How can an antibody grip a surface where charged and greasy side chains lie side by side? This site, on a DUF961 domain-containing protein from Clostridia, posed that problem: its strands and a neighbouring loop mixed leucine, valine and proline with arginine, lysine and acidic residues. Covering the nonpolar groups meant displacing water from some of the polar ones too.

The target sequence was: MEMTLMGLRPVKFQNKEGELIEGTTLYTAFEDKKGGVIGKKCEKFFANVDVELPTDLESGDKVEITFDYKGKIEYIDKI

The starting antibody Fv, made of VH and VL, was: VH: QVQLQQSGTELKKPGASVKISCKATGYISAFNLMEWIKQRPGHGLEWIGEIFPKFGEINYNENFKGKATFTANTSSNTVYMQLSSLTSEDSAVYYCARLDYNKRDLYWGQGTLVTVSA VL: DIVMTQSQKFMSTSVGDRVSVTCKASQNISTKLAWYQEKPGQSPKTLIYSTSKRFSGVPDRFTGSASGTDFTLTITNVQSEDLAEYFCQQRASLPFTFGGGTKLEIK

Co-folded model of the target and the binder:
């Protein structure tokens, strides 16, 4: 799914169960193929730290995000 | 390639404080994360904590809260660790290490020897 | 805190041999384990991260593996420059704790 990366930020915190949550929040804009949005749809997605991000990602980059059957990010490519 | 240059050897008296610097050169992204590690002979390695300089976010090992304080100068790609109320237990080699949060590549500095003696 | 145990404090081997350095975690840490090499007179260097991924420039004779909470750094075709102390570190939960180290001696 092709998207424009609008921004990103690291996420790192330890929850009450002692689990360390690590990854990157990706702020995206894309065309809503399902319809109903005038303009572009904006969503944020979480890439777990185990997902390898493209080198030197920055705001404005075009990316293709592939999701697994659970709806989690499987991999990200820069276009 | 990233290189880390730490400040030089420190000789201090009990009760004093010390401030160690760690300057990163080479490619440094906004996702640069700097860690501090204590190495004391016979006591192994201890993770002191970490700082995200761009975001000002800090995590301390509980054992070092009140002992260690991290600061950063992002314009010079330099982070600092201050150790307060020094005792002989603080005599150690202190390493900084740099992690690119996205690439997961961790590089170590050369170490800074701190000796605390009366 | 998660305790990391390297039960072998010293190991002795010969050039050309295969040696395994072990590290046990006190609880499940998934794959979040790193291995470091500290040669005499030098600062530590990263060998392995995420249990089995080699850091840039690390020879392929260094491999990492795991079974449950038991982690292994295997060095094949040992070379004289492998004389070092080897540390594991868990990176699954803060604080990131280290094993006690294993000194490898080359005969």

All structures and outcomes here came from computer prediction, and none was measured at the bench. Numbering ran sequentially along each chain. Each round mutated the running best, and only improvements were carried forward.

Round 1 tried VL Leu94→Arg. The leucine lay against target Leu20 and made a backbone hydrogen bond to target Gln14. Predicted affinity fell steeply. The variant could not be placed reliably on the target, so its contacts were unknown, but a charged group probably made a poor neighbour for that target leucine.

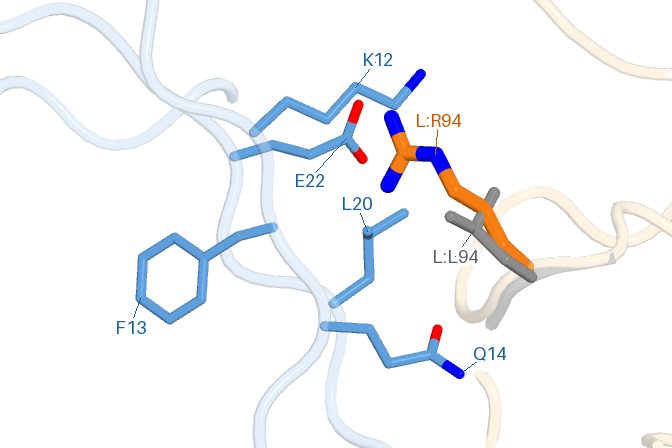
VL Leu94→Arg, overlaid on the earlier pose near target Gln14 and Leu20, with the old side chain gray, the new one orange and target residues blue. These views use one predicted model apiece and draw its polar contacts as dashes; the text goes by what most predictions agree on, which may be fewer bonds.

Round 2 paired VH Ala30→Ile with VH Phe31→Trp. The alanine had no lasting contact, while the phenylalanine covered target Leu8, Arg9, Pro10 and Thr24. Predicted affinity rose, and this became the running best. VH Trp31 exchanged target Arg9 for Leu53, whereas VH Ile30 found no steady partner. VH Asn102 and VL Ala92 gained hydrogen bonds to the target backbone, and VH Tyr27 lost one to target Asp56. The larger ring may have helped by spanning strand and loop, though neither mutation was tested alone.

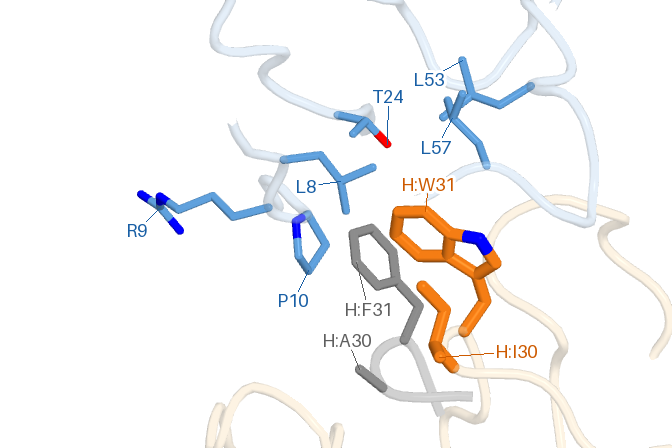
VH Phe31→Trp and VH Ala30→Ile, with target Leu8, Pro10, Thr24 and Leu53.

In round 3, VH Glu57→Arg accompanied VH Tyr101→Trp. The glutamate formed a salt bridge with target Arg9; the tyrosine touched target Pro10 and hydrogen-bonded to the backbone of target Val11 and Gly23. The pair was predicted to be harmful. The new arginine put positive charge beside target Arg9. The tryptophan made broader contact and a hydrogen bond to target Thr24, but gave up the backbone bonds. Repulsion, those lost bonds or both could have been responsible.

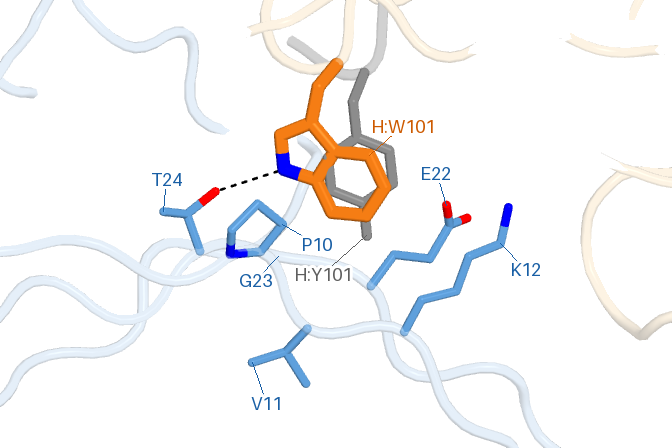
VH Tyr101→Trp among target Pro10, Val11, Lys12, Gly23 and Thr24.

Round 4 combined VH Phe55→Ser and VL Ala92→Gln. The ring rested on target Pro10, and the alanine was hydrogen-bonded to target Leu20, backbone to backbone. Predicted affinity fell. The serine made no steady contact, the glutamine only grazed target Leu20, and VH Arg104 lost its hold on the target. Despite some gains elsewhere, uncovering the proline or loosening the VL loop plausibly cost more.

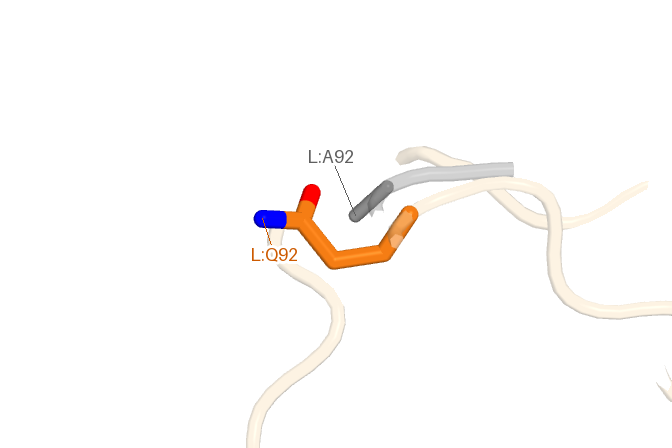
VL Ala92→Gln, with no target residue near enough to draw.

Round 5 made VL Phe96→Val, replacing a ring that lay against target Lys12 and Leu20. This was predicted to be harmful. The valine kept neither contact, and nearby VL Ala92 and Ser93 lost hydrogen bonds to the target backbone. Although still nonpolar, valine was probably too short to reach across the gap.

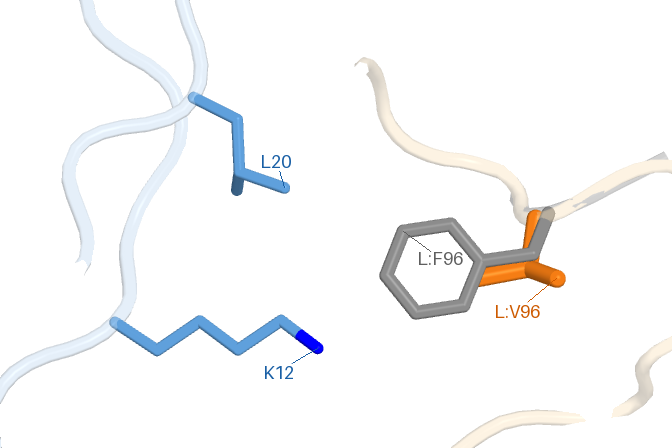
VL Phe96→Val beside target Lys12 and Leu20.

Round 6 brought together VH Leu33→Glu and VL Ser93→Phe. The leucine just brushed target Lys12, while the serine hydrogen-bonded to target Gln14 and the backbone of target Gly18. There was a large fall in predicted affinity, and no dependable model of the complex emerged. A bulky ring in place of a small hydrogen-bonding group could have caused it, as could a partly buried acid.

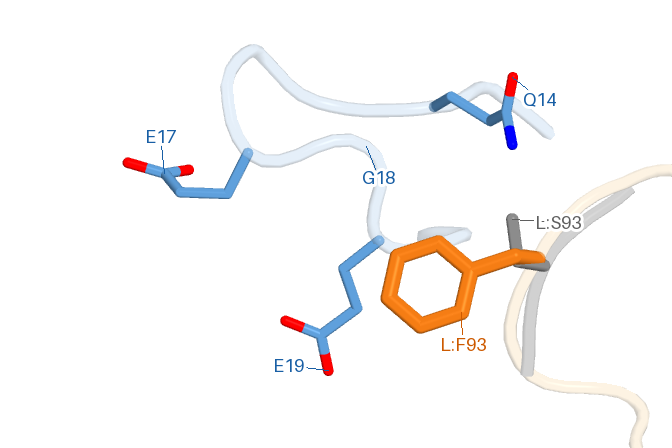
VL Ser93→Phe near target Gln14, Glu17, Gly18 and Glu19.

Round 7 tested VL Lys32→Asn, where the lysine made only glancing contact with target Leu20 and Glu22. Predicted affinity fell. The asparagine had no steady partner. Such a small change in contacts explained little, but charges attract at a distance, and the lysine may have been useful simply by lying near the target glutamate.

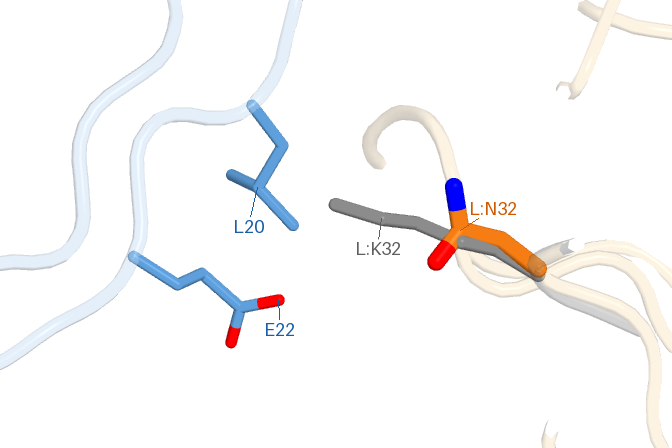
VL Lys32→Asn with target Leu20 and Glu22.

Round 8 introduced VH Glu50→Gln and VL Phe96→Gln. Both old residues lay against target Lys12, the glutamate forming a salt bridge with it and the ring also touching target Leu20. Together the mutations were predicted to be harmful. Both glutamines hydrogen-bonded to the lysine, and VH Glu35 supplied a new salt bridge, but VH Tyr101 lost its bonds to the target backbone. The rearranged polar network apparently did not repay what it displaced.

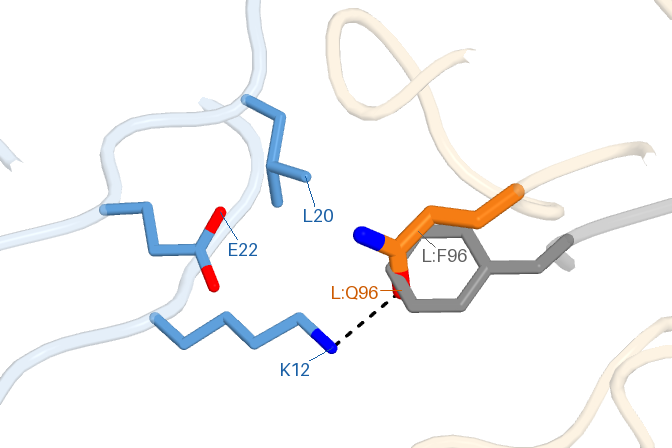
VL Phe96→Gln facing target Lys12, Leu20 and Glu22.

The mutations in round 9 were VH Asn59→His and VL Lys32→Phe. The asparagine had no persistent contact, and the lysine skimmed target Leu20 and Glu22. Predicted affinity fell sharply, leaving the binding arrangement uncertain. Losing the lysine's charge may have contributed, as in round 7, but the contacts could not account for the size of the fall.

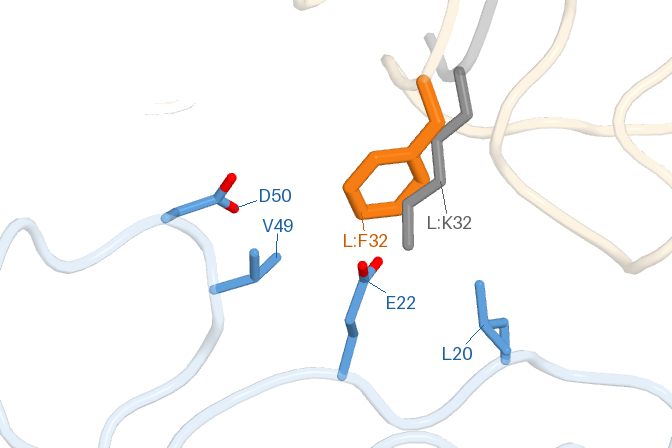
VL Lys32→Phe near target Leu20, Glu22, Val49 and Asp50.

Round 10 tried VL Leu94→Met at the residue that touched target Leu20 and bonded through its backbone to target Gln14. The mutation was predicted to be harmless but offered no gain, so the leucine stayed. Methionine kept the bond, although the contact with target Leu20 lapsed, as did the backbone bond from VL Ala92. A flexible, uncharged side chain seemed acceptable where arginine had not been.

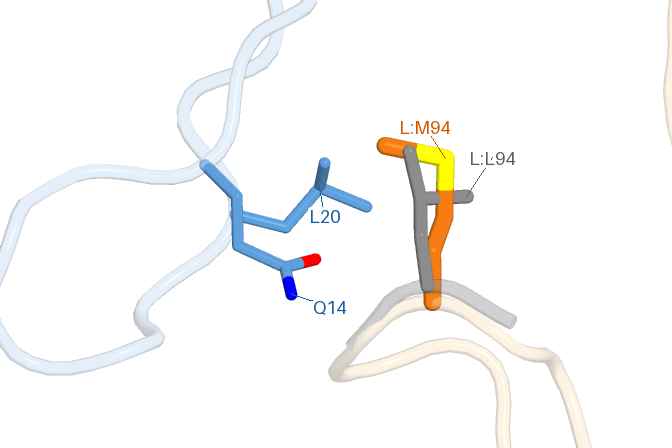
VL Leu94→Met beside target Gln14 and Leu20.

Round 11 joined VH Phe55→Val to VL Leu94→Val. The old side chains rested on target Pro10 and Leu20, respectively. The combination was predicted to be very harmful, and it yielded no trustworthy placement on the target. Shortening both side chains may have weakened separate nonpolar contacts at once, but their shares could not be separated.

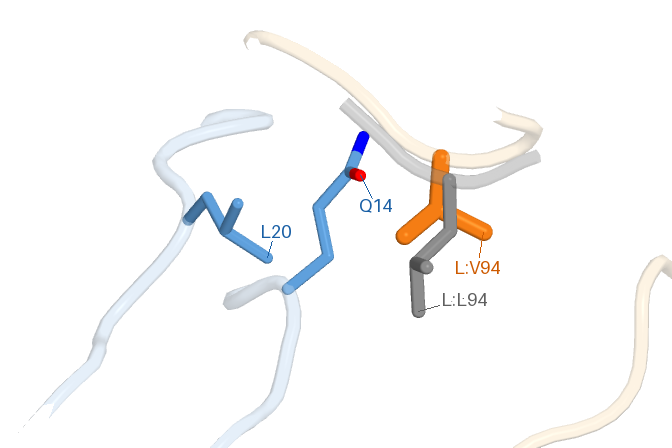
VL Leu94→Val with target Gln14 and Leu20.

In round 12, VH Tyr27→Ile replaced a ring that only grazed target Thr55. Predicted affinity held level, and the running best stood. The isoleucine made no lasting contact, which suggested that this position was contributing little.

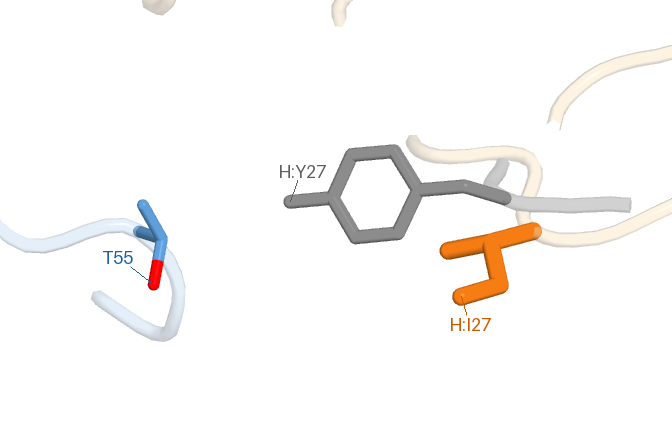
VH Tyr27→Ile near target Thr55.

Round 13 changed the third binding loop of VH with Tyr101→Leu and Arg104→Lys. The tyrosine touched target Pro10 and bonded to the backbone of target Val11 and Gly23; the arginine formed a salt bridge with target Glu22 and lay on target Val49. Predicted affinity rose, and both mutations entered the running best.

VH Leu101 now lay against target Glu22 and Val49, and VH Lys104 touched that valine and hydrogen-bonded to its backbone. VH Ile30 settled onto target Leu8 and Pro10, and VH Trp31 bonded to target Thr24. The interface seemed to have reseated in a way that outweighed the lost polar contacts, though neither mutation could be credited alone.

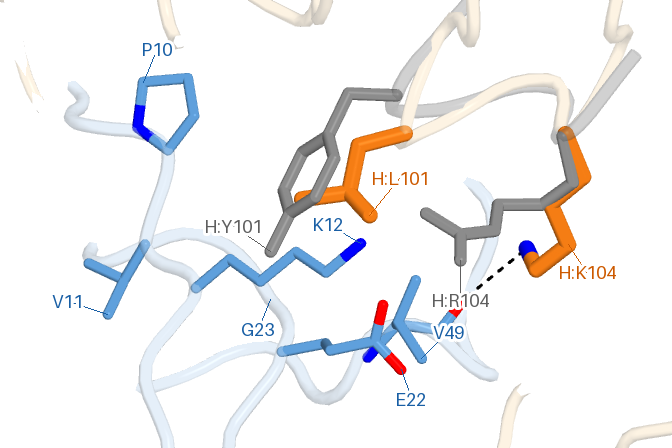
VH Tyr101→Leu and VH Arg104→Lys, with target Pro10, Val11, Glu22, Gly23 and Val49.

Round 14 made VH Ile30→Phe, where the isoleucine now touched target Leu8 and Pro10. Predicted affinity fell. The phenylalanine kept the leucine but lost the proline, suggesting that a flat ring fitted this spot less well than a compact, branched side chain.

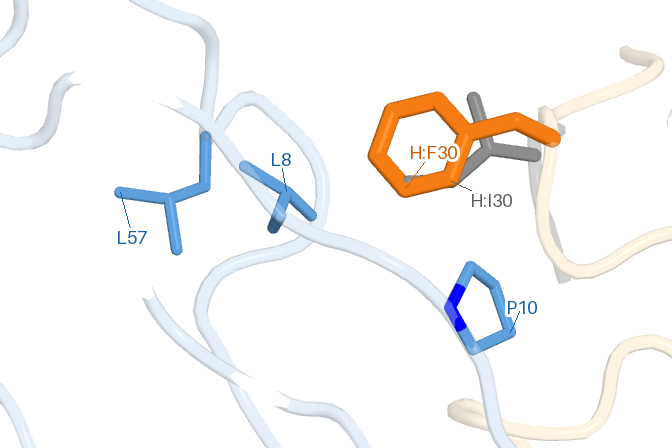
VH Ile30→Phe beside target Leu8, Pro10 and Leu57.

Round 15 tested VH Glu57→Asp at the salt bridge with target Arg9. It was predicted to be helpful and was carried forward. The aspartate kept the bridge, while VH Phe52 gained contact with target Val11 and Lys12, and VH Asn59 hydrogen-bonded to that lysine's backbone. VH Leu101 let go of target Glu22. An acid shorter by one carbon may have drawn its loop closer to the target strand.

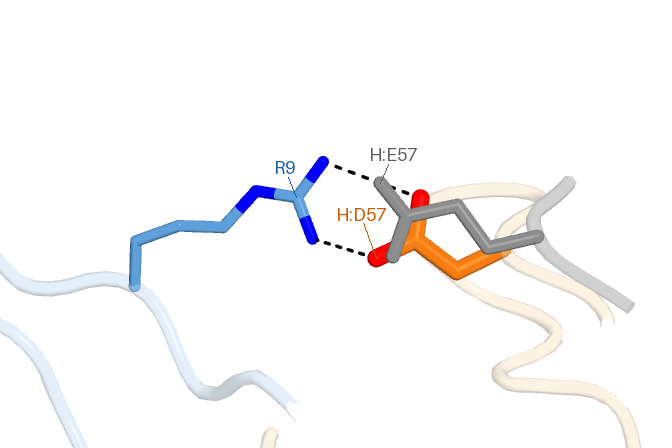
VH Glu57→Asp opposite target Arg9.

Round 16 paired VH Ile30→Ser with VH Lys103→Asn. The isoleucine covered target Leu8 and Pro10, and the lysine lay along target Thr55. Predicted affinity fell a long way. Neither replacement held a contact, VH Trp31 lost its bond to target Thr24, and VH Phe52 lost its newly gained contacts. Removing packing from two loops probably loosened their neighbours as well, although either mutation might have dominated.

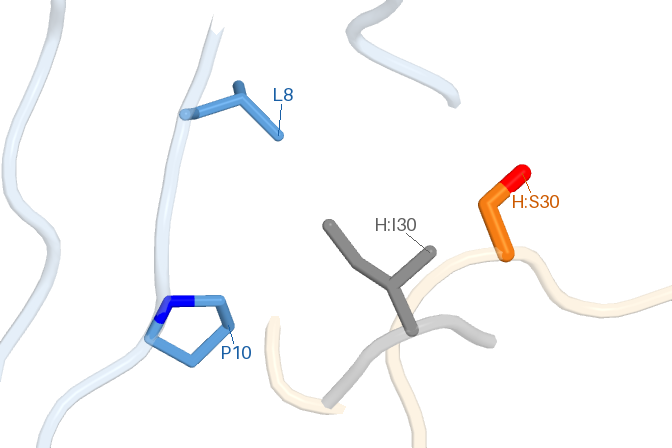
VH Ile30→Ser with target Leu8 and Pro10.

In round 17, VL Phe96→Glu replaced the ring lying against target Lys12 and Leu20. Predicted affinity was about unchanged, and the phenylalanine was retained. The glutamate formed a salt bridge with target Lys12 but also approached the like charge of target Glu22. The new attraction may have roughly balanced that repulsion and the lost packing.

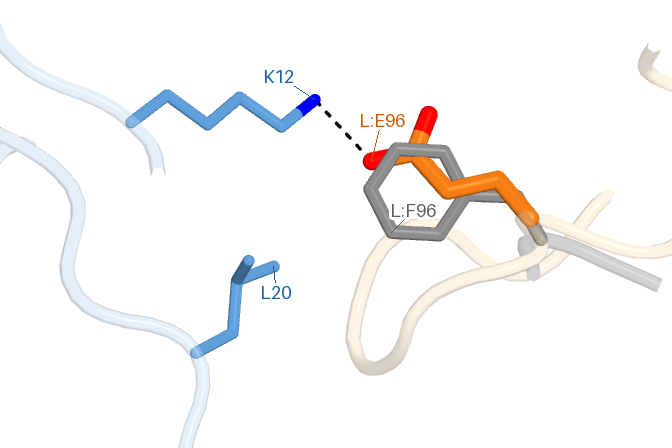
VL Phe96→Glu beside target Lys12 and Leu20.

Round 18 tried VH Tyr27→Trp, where the tyrosine still only brushed target Thr55. This was predicted to be harmless, without a benefit, and was not kept. The tryptophan did settle against the threonine, but as round 12 had also suggested, contact there seemed to matter little.

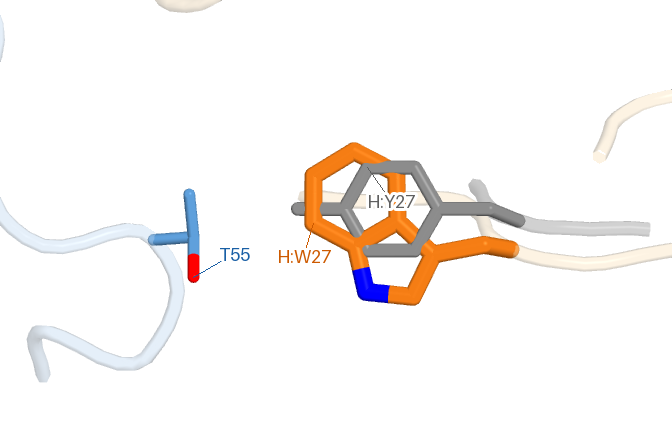
VH Tyr27→Trp near target Thr55.

The overall best was the design from round 15, carrying VH Ala30→Ile, Phe31→Trp, Glu57→Asp, Tyr101→Leu and Arg104→Lys, with VL unchanged. Its predicted affinity was far above that of the start, and its interface was modelled with confidence.

Its sequence was: VH: QVQLQQSGTELKKPGASVKISCKATGYISIWNLMEWIKQRPGHGLEWIGEIFPKFGDINYNENFKGKATFTANTSSNTVYMQLSSLTSEDSAVYYCARLDLNKKDLYWGQGTLVTVSA VL: DIVMTQSQKFMSTSVGDRVSVTCKASQNISTKLAWYQEKPGQSPKTLIYSTSKRFSGVPDRFTGSASGTDFTLTITNVQSEDLAEYFCQQRASLPFTFGGGTKLEIK

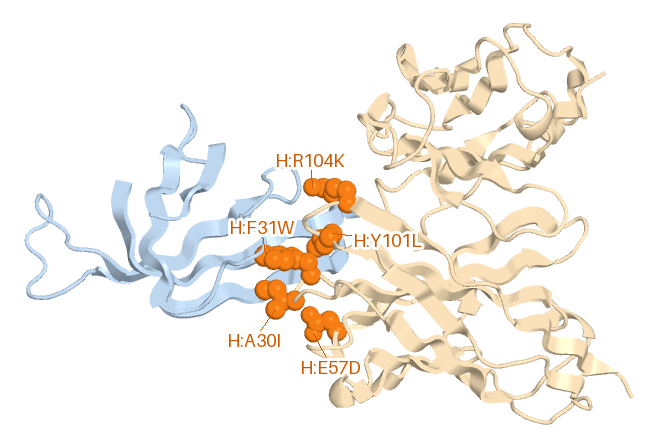
The whole final complex, with the target pale blue, the binder pale orange and the side chains that differed from the start as orange spheres.

The predictions favored closely fitted nonpolar cover for target Leu8 and Pro10, provided by a branched VH Ile30 and the rings of VH Trp31, Phe52 and Phe55. They favored acids opposite the neighbouring positive charges, with VH Glu50 at target Lys12 and the short VH Asp57 at target Arg9. Along the target loop, the preferred design set VH Leu101 and Lys104 on target Val49, VH Asn102 on target Leu53, and VH Lys103 on target Thr55. From VL, it used Lys32 against target Glu22, a small polar Ser93 at target Gln14, and sizeable nonpolar residues at 94 and 96 around target Leu20, though methionine at 94 and glutamate at 96 were tolerated. VH position 27 was permissive.

Single mutations argued against arginine at VL 94, valine at VL 96, asparagine at VL 32 and phenylalanine at VH 30. Paired mutations warned, less certainly, against shrinking VH Ile30, Phe55 or Lys103, removing the negative charges that faced target Arg9 and Lys12, or putting bulk at VL 93.